# Designing an antibody against a ribonuclease P protein

The target is the ribonuclease P protein component from Actinomycetota.

Target sequence: MAGPGEGNPSRPRRKRRRLSRSGEFDKVYREGKSHASRHLVVYSFPRTGDGEEPRLGISVGRKVGGAVDRNRVKRLLREAFWATVGELPTGYDFVIVARPAAGALAAEEGERGIATALAEVLEGAGLAGGAPS

Starting antibody Fv, with heavy (H:) and light (L:) chains each numbered sequentially: VH: QVQLKQSGPGLVQPSQSLSITCTVSGFMLVLANIHWVRQSPGKGLEWLGVIKFVGSTLYNTPFTSRLSINKDNSKSQVFFKMNSLQSNDTAIYYCARFVRGAGTLKVYWGQGTLVTVSA VL: DILLTQSPVILSVSPGERVSFSCRASQSVSNYLHWYQQRTNGSPRLLIKYATTLDSGIPSRFSGSGSGTDFTLSINSVESEDIADYYCQQHYSQRYTFGAGTKLELK

Folding the sequences together gives this model.
């Protein structure tokens, strides 16, 4: 549930930073490491000189489904990422790209399916192992 | 609402194994690390180990040979097993979730399982 | 492994006194050091997070300071309800080490 500082939103009181400008997305895509799974692709890029809070970008293309489907996938991914962010390397920017199969996954398995897919891609990317490199 | 609910025996004979099940709700176990901590008269709070969300484990060094933590994400259950209990293993055993972020921390404890190892 | 050494083992005080608890880490843990209170028959209670930040609902008489290897928990005017064991804990590593604790008792 929401903690102190965020007021009444349903989210924890974490400082949530997002990649919102196209240049920020481009840098992670061009210079970051990537790992693909059946449903998701994760890109990660270490920032220099910051070492602090992660930033998250989520990309859900039209191949995933209609607007409602895409917004559901985006919401579920955002919720899942921030639920586990404390276990990821600090000082990284992350972009998660939903592959077309993520739409069906969300429809059939809901938040459980999306969470499992996220855990799988993070493990495959070597991002779930604790200390950053 | 985040809850960790523990079940398991309270009285254990020497050399027996301890098994505790921690059933979680209010969050997705597949994305969570679950820690185990005990509180004993002789050593206070002692971190025992963690099962990470990917399923790998880390154990406190003295317990490596006799501690096993497993989970079932579909049942939202974590299974703690410790072998070869001695009298100095008498303690309250907790499963716990530490929810971290930049500048934030919330800790959710199970209700604790009092384990008494009879002489 | 990162070791946390707490001192003293026991603090005996009268109500209203100021007390300090020490925690020293065997290597730098930055500010990833937290303080817990545990009363008899109670679950551990988070007091101070990230070395200096009071957790929600914790009385302002509690404070924390330090970074790196040397950390201090202080109570500026001890109350009888503060009688408990106090532990430091680090999460700089994935092995969440606790100190052995300091017992606070009344004279």
């Amino acid at each position: 549930m929401a903690g102190p500082g965020e007021g009444n939103p349903s989210r924890p009181r974490r400082k949530r930073r997002r990649l919102s400008r196209s240049g920020e997305f481009d840098k992670v895509y061009r210079e970051g490491k990537s790992h693909a799974s059946r449903h998701l692709v994760v890109y990660s890029f270490p920032r220099t000189g910051d070492g602090e809070e992660p930033r998250l970008g989520i990309s859900v293309g039209r191949k995933v489904g209609g607007a409602v489907d895409r917004n559901r996938v985006k919401r579920l991914l955002r919720e899942a990422f921030w639920a586990t962010v404390g276990e990821l390397p600090t000082g990284y920017d992350f972009v998660i790209v939903a592959r077309p199969a993520a739409g069906a996954l969300a429809a059939e398995e809901g938040e459980r399916g999306i969470a499992t897919a996220l855990a799988e891609v993070l493990e495959g990317a070597g991002l779930a192992g604790g200390a950053p490199s | 609402q985040v809850q960790l609910k523990q079940s398991g025996p309270g009285l254990v004979q020497p050399s027996q194994s301890l098994s505790i099940t921690c059933t979680v709700s209010g969050f997705m176990l597949v994305l969570a690390n679950i820690h185990w901590v005990r509180q004993s008269p002789g050593k206070g709070l002692e971190w025992l180990g963690v099962i990470k969300f990917v399923g790998s484990t880390l154990y406190n060094t003295p317990f490596t040979s006799r501690l096993s933590i497993n989970k079932d994400n579909s049942k939202s259950q974590v299974f703690f097993k410790m072998n070869s209990l001695q009298s100095n293993d008498t303690a309250i055993y907790y499963c716990a979730r530490f929810v971290r972020g930049a500048g934030t921390l919330k800790v959710y404890w199970g209700q604790g399982t009092l384990v008494t190892v009879s002489a | 492994d990162i070791l946390l050494t707490q001192s003293p083992v026991i603090l005996s005080v009268s109500p209203g006194e100021r007390v300090s608890f020490s925690c020293r880490a065997s290597q730098s843990v930055s500010n990833y050091l937290h303080w817990y209170q545990q009363r008899t028959n109670g679950s551990p209670r988070l007091l101070i997070k990230y070395a200096t930040t009071l957790d929600s609902g914790i009385p302002s008489r509690f404070s924390g300071s330090g970074s790196g290897t040397d950390f201090t928990l202080s109570i500026n005017s001890v109350e009888s309800e503060d009688i408990a064991d106090y532990y430091c804990q680090q999460h700089y590593s994935q092995r969440y080490t606790f100190g052995a604790g300091t017992k606070l008792e009344l004279k």

Every structure and binding outcome here is a computational prediction, not a measurement.

## CDR-H3 and CDR-L3

H:Arg100, in CDR-H3, rests against target Gly86, hydrogen-bonds to its backbone and forms a salt bridge with Glu87. Which direction does binding move with H:Arg100Val?

Result: Downward, in the prediction. The binder shifts, and valine keeps contact with Gly86, including a bond between backbones. Losing the charge that paired with Glu87 is the likely cost.

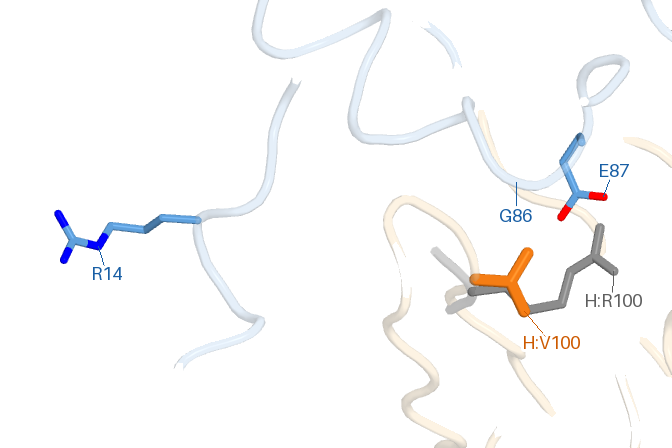
H:Arg100Val near target Gly86 and Glu87, with the old side chain gray, the new one orange and target residues blue. Throughout, dashed lines are the polar contacts of just the one model drawn; the discussion ignores those that don't recur across predictions.

L:Tyr96, in CDR-L3, has no lasting contact with the target. Does L:Tyr96Ser affect binding?

Result: It doesn't appear to in the model. Serine makes no steady contact either, and nearby L:Gln94 loses its hydrogen bond to target Gly129 at no evident cost. We keep the starting design.

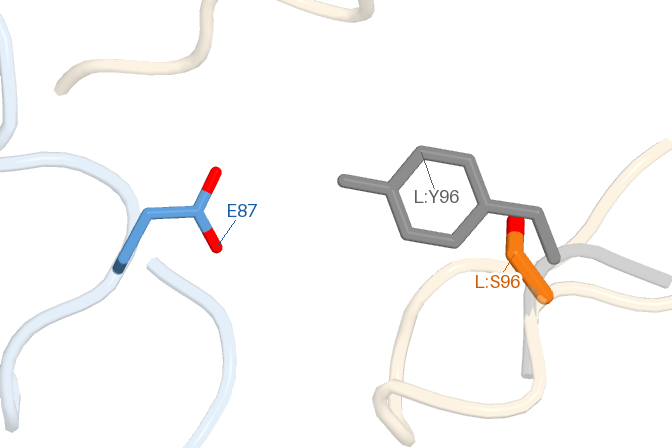
L:Tyr96Ser, shown with target Glu87.

Return to H:Arg100 and its hold on target Gly86 and Glu87. After H:Arg100Ile, does the binder bind more or less avidly?

Result: Less avidly, the prediction suggests. Isoleucine lies against Gly86 with neither hydrogen bond nor salt bridge. Hydrocarbon seems a poor substitute for a positive group beside an acidic residue.

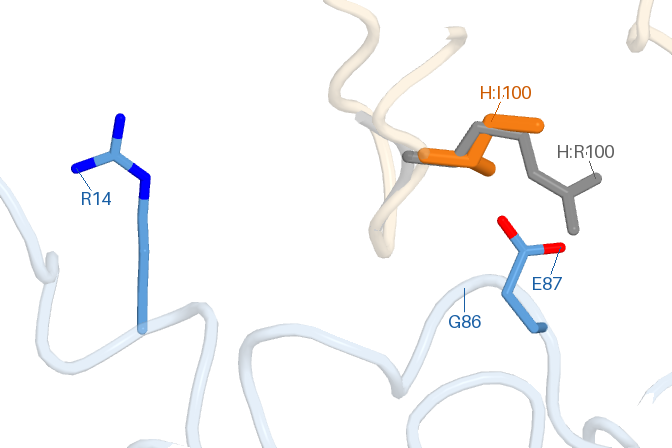
H:Arg100Ile near target Gly86 and Glu87.

## CDR-H1 and the CDR3 loops

H:Asn33, in CDR-H1, presses against target Glu87 and hydrogen-bonds to it. Which way does binding go with H:Asn33Ser?

Result: Upward, as modelled, making this the best design so far. Serine's hydroxyl can also serve a carboxylate, and the hydrogen bond survives with less packing. The smaller residue may suit these particular surroundings, but the contacts don't explain the gain.

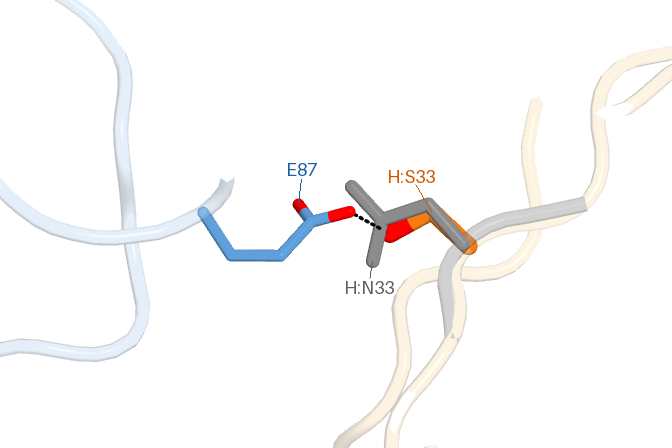
H:Asn33Ser beside target Glu87.

With H:Ser33 in place, H:Arg100 still touches and hydrogen-bonds to target Gly86, though without the salt bridge. Does H:Arg100Tyr change binding?

Result: It seems to: predicted binding weakens. Tyrosine only grazes target Val85 and Gly86, and a new backbone hydrogen bond from H:Ser33 to Glu87 fails to compensate. This site probably prefers a flexible, positive side chain to a rigid ring.

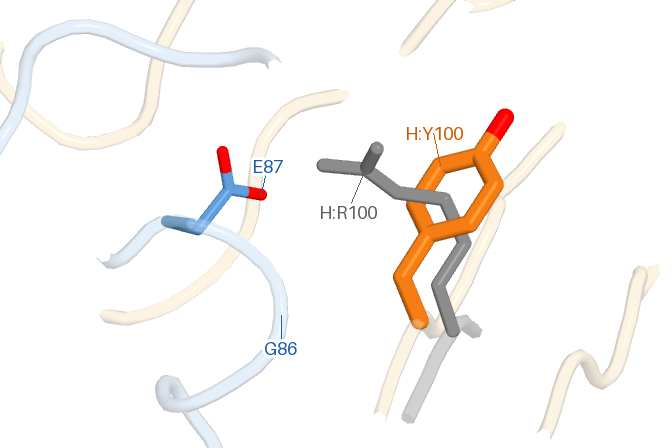
H:Arg100Tyr near target Gly86 and Glu87.

L:Gln94, in CDR-L3, hydrogen-bonds to the backbone of target Gly129 and touches Ala131. Is binding tighter or looser after L:Gln94Phe?

Result: Looser, by prediction. The ring spreads over Gly129, Gly130 and Ala131 but cannot supply the hydrogen bond. A glycine-rich loop exposes polar backbone and offers little hydrophobic surface, which may make this a poor trade.

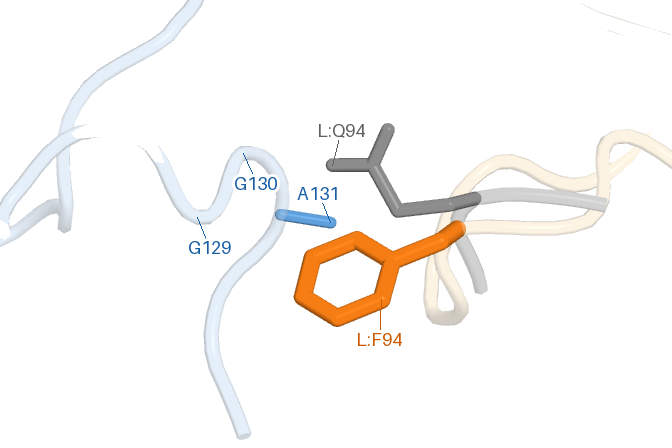
L:Gln94Phe beside target Gly129, Gly130 and Ala131.

H:Leu31, in CDR-H1, nestles against target Ala80, Thr84 and Ala115, its backbone hydrogen-bonded to Thr84. H:Ala102, in CDR-H3, touches target Glu53. Where does binding move with H:Leu31Arg/H:Ala102Gln?

Result: Nowhere; the prediction stays about flat, and neither substitution is kept. In a shifted pose, arginine meets target Ala83 and forms a salt bridge with Glu111, while glutamine touches Met1, Glu53 and Pro54 and hydrogen-bonds to Arg14. These gains may merely offset the loss of leucine's contacts.

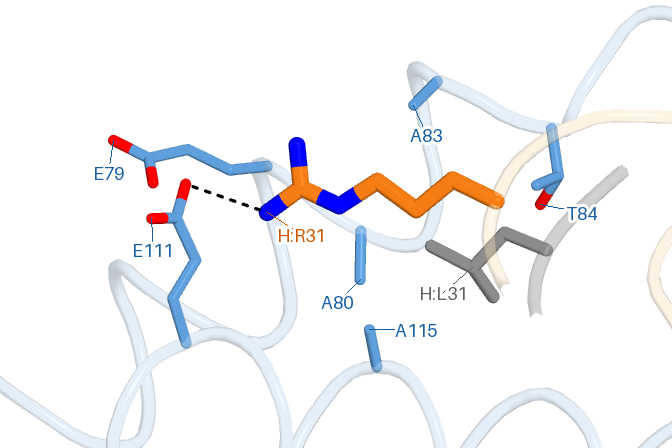
H:Leu31Arg among target Ala80, Ala83, Thr84, Glu111 and Ala115.

L:Tyr92, in CDR-L3, only brushes target Pro132. Does L:Tyr92Ser make a difference to binding?

Result: Apparently not in the model, so tyrosine stays. Serine is just as marginal, while neighboring L:His91 settles against Pro132. The ring was probably contributing little.

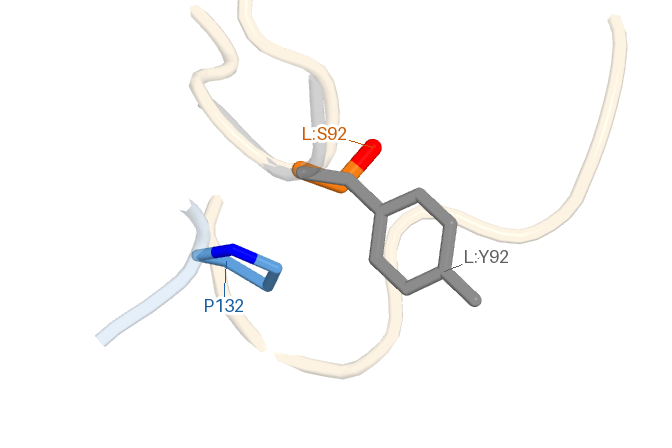
L:Tyr92Ser near target Pro132.

Consider the same glancing contact between L:Tyr92 and target Pro132. Does L:Tyr92Leu bind more or less avidly?

Result: Neither; predicted binding looks unchanged, and tyrosine again stays. Leucine also skims Pro132. With aromatic, small polar and aliphatic residues faring alike, this position seems too peripheral to matter much.

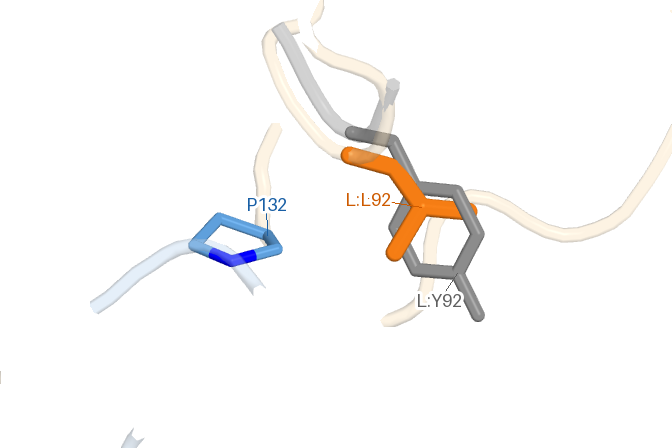
L:Tyr92Leu near target Pro132.

H:Leu31 still sits against target Ala80, Thr84 and Ala115, and H:Arg100 still hydrogen-bonds to Gly86. Which direction does binding take with H:Leu31Val/H:Arg100Lys?

Result: Upward in the prediction, and both substitutions join the best design so far. Valine touches target Ala83 and Thr84, and lysine rests on Gly86; both positions lose their hydrogen bonds. In CDR-H2, H:Phe53 gains contact with Thr84 and H:Val54 with Ala119, while H:Met28 leaves Ala115. The binder may sit better against the helices while keeping its positive charge, but we cannot credit either substitution alone.

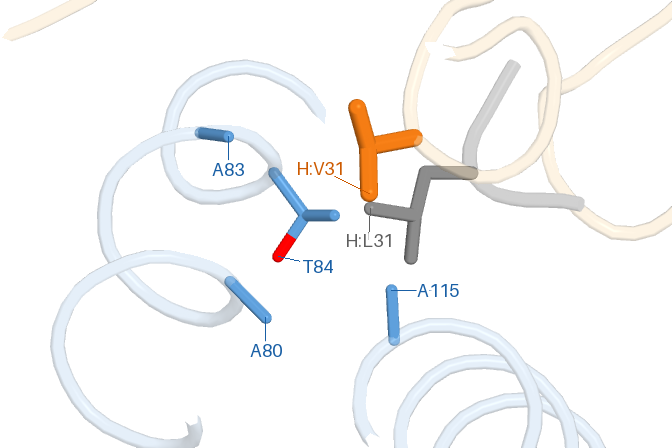
H:Leu31Val among target Ala80, Ala83, Thr84 and Ala115.

## CDR-H2

H:Val54 fits against target Ala119, Glu123 and Ala128. Does H:Val54Ile affect binding?

Result: It seems to: modelled binding weakens. Isoleucine keeps Glu123 and Ala128 but loses Ala119 as the pose moves. One extra carbon may be too much this close to the helix.

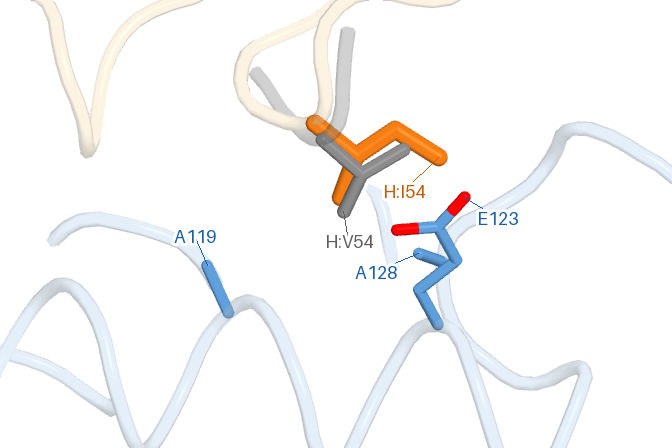
H:Val54Ile beside target Ala119, Glu123 and Ala128.

Next door, H:Phe53 contacts target Thr84, Glu87, Ala119, Leu122 and Ala128. After H:Phe53Leu, is binding more or less avid?

Result: More avid, the model suggests, so leucine enters the best design so far. It retains Glu87, Ala119 and Ala128 and adds a backbone hydrogen bond to Glu123. As the binder shifts, H:Val31 and H:Ser33 gain backbone hydrogen bonds to Thr84 and Glu87, and H:Met28 regains Ala115, although H:Val54 loses Ala128. Leucine plausibly fills this space while letting both loops settle where their backbones can bond.

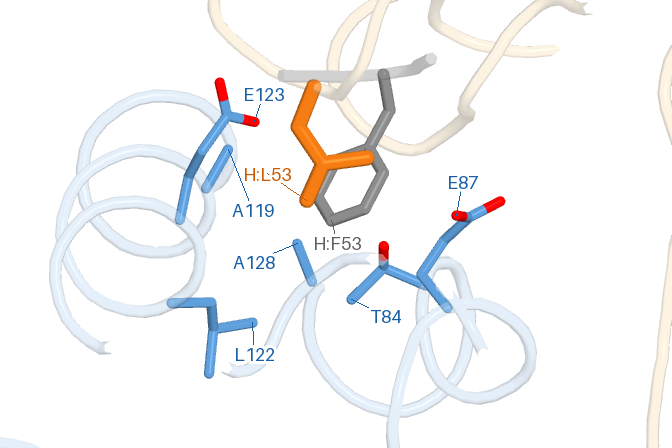
H:Phe53Leu among target Thr84, Glu87, Ala119, Leu122, Glu123 and Ala128.

H:Leu53 now spans target Glu87, Ala119 and Ala128, its backbone bonded to Glu123. Which way does H:Leu53Val move binding?

Result: Sharply downward, as computed. Valine reaches only Ala119. CDR-H1 loosens too: H:Met28 and H:Val30 lose target Ala115, and H:Val31 loses its hydrogen bond to Thr84. Valine is probably too short to span a site that supports both loops.

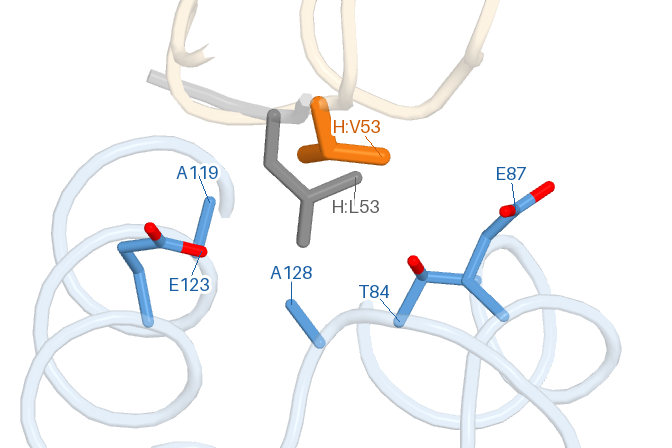
H:Leu53Val among target Thr84, Glu87, Ala119, Glu123 and Ala128.

## Around target Glu87 and the C-terminal tail

H:Val99, in CDR-H3, makes no steady target contact, while L:Tyr32, in CDR-L1, leans on target Pro132. Does H:Val99Leu/L:Tyr32Asn alter binding?

Result: The prediction shows no real change, and neither is adopted. Neither new residue holds a contact, which suggests that the packing on Pro132 is dispensable in this design.

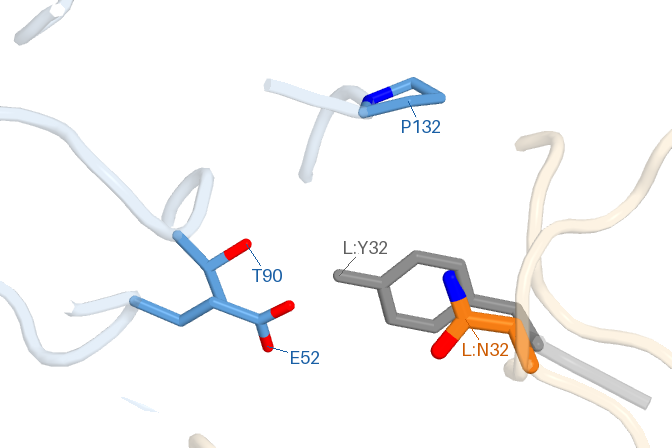
L:Tyr32Asn near target Glu52, Thr90 and Pro132.

H:Lys100 now touches target Gly86 and hydrogen-bonds to its backbone. Does restoring arginine with H:Lys100Arg tighten or loosen binding?

Result: Apparently neither; modelled binding is about level, and lysine stays. Arginine bonds to the backbones of target Gly86, Glu87 and Gly130, while H:Lys52 loses its hydrogen bond to Ala128. Either long, positive side chain seems to serve here.

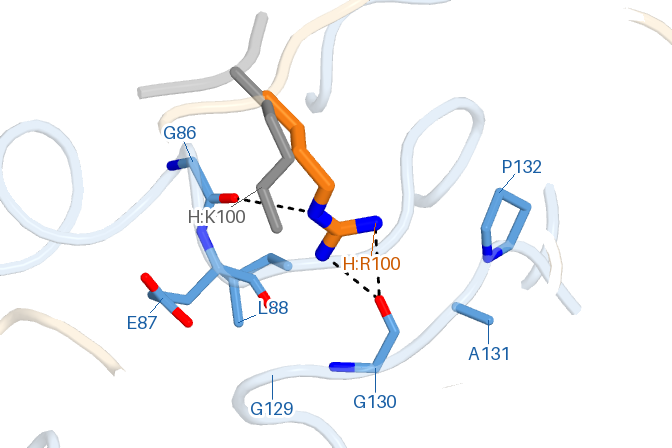
H:Lys100Arg beside target Gly86, Glu87 and Gly130.

In CDR-H2, H:Leu53 lies against target Glu87, Ala119 and Ala128, while H:Ser56 hydrogen-bonds to Glu123 through both backbone and side chain. Where does binding go with H:Leu53Gly/H:Ser56Val?

Result: Steeply downward in the prediction, with no reliable placement of the binder from which to read contacts. Glycine removes a hydrophobic side chain and valine removes the hydroxyl serving Glu123. Either loss could be responsible, or both.

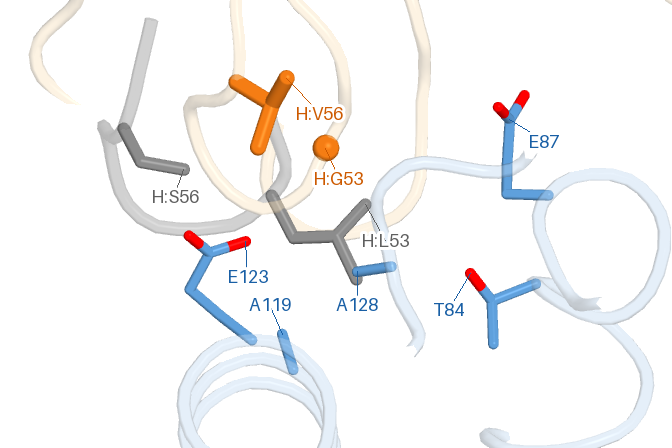
H:Leu53Gly/H:Ser56Val, shown with target Thr84, Glu87, Ala119, Glu123 and Ala128.

H:Ser33 holds target Glu87 through backbone and side-chain hydrogen bonds. Does returning to asparagine with H:Ser33Asn affect binding?

Result: It seems to: predicted binding improves, and asparagine is kept. It preserves both bonds, packs against Glu87 and adds a hydrogen bond to the backbone of target Ala128, which H:Lys52 gives up. H:Lys100 gains a salt bridge with Glu87 and contact with Gly130, and L:Tyr32 bonds to the backbone of Gly51. Serine fared better earlier, so the changes since then at H:31, H:53 and H:100 have probably positioned the longer amide to bridge Glu87 and Ala128.

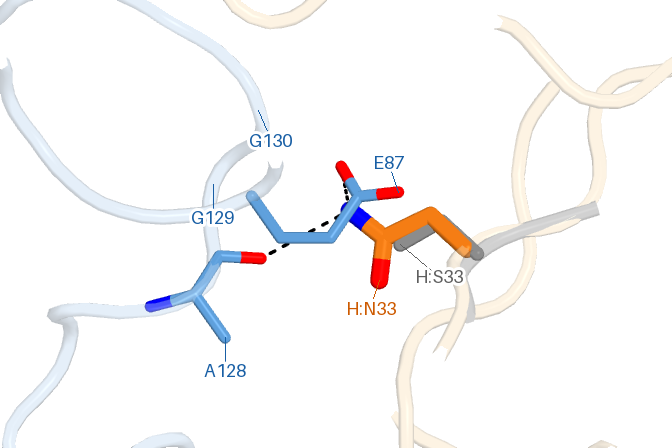
H:Ser33Asn beside target Glu87, Ala128, Gly129 and Gly130.

## The whole interface

That variant is the best overall. It differs from the start by H:Leu31Val/H:Phe53Leu/H:Arg100Lys and is predicted to bind far better, with a confidently modelled interface.

Final sequence: VH: QVQLKQSGPGLVQPSQSLSITCTVSGFMLVVANIHWVRQSPGKGLEWLGVIKLVGSTLYNTPFTSRLSINKDNSKSQVFFKMNSLQSNDTAIYYCARFVKGAGTLKVYWGQGTLVTVSA VL: DILLTQSPVILSVSPGERVSFSCRASQSVSNYLHWYQQRTNGSPRLLIKYATTLDSGIPSRFSGSGSGTDFTLSINSVESEDIADYYCQQHYSQRYTFGAGTKLELK

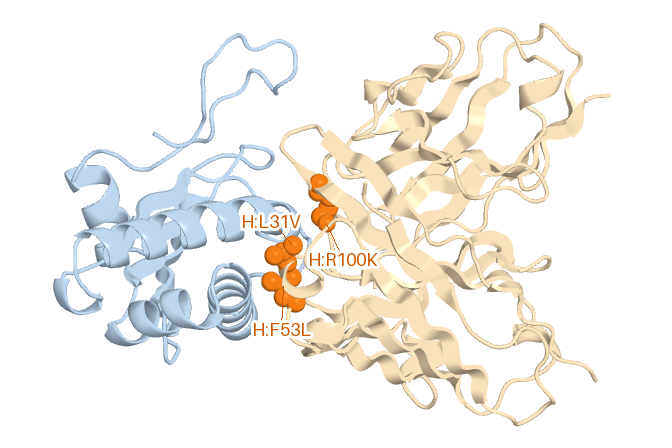
The final complex, with the target pale blue, the binder pale orange and side chains that differ from the start as orange spheres.

So what does this target want? Along its helices, the predictions favor modestly sized hydrophobic residues: H:Val31 against target Ala83 and Thr84, H:Leu53 against Ala119 and the adjoining loop's Ala128, and H:Val54 against Ala119. H:Met28 and H:Val30 cover Ala115, though neither was varied.

The acidic residues favor polar partners. Target Glu87 takes a long, positive side chain at H:100 and a hydrogen-bonding one at H:33, where the better length depends on the neighbors. Target Glu123 is held by the CDR-H2 backbone and the hydroxyl of H:Ser56. The light chain appears more tolerant at L:32, L:92 and L:96, but glutamine is favored over phenylalanine at L:94.

The predictions argue against uncharged hydrophobic or aromatic residues at H:100, extra bulk at H:54 and, above all, anything shorter than leucine at H:53.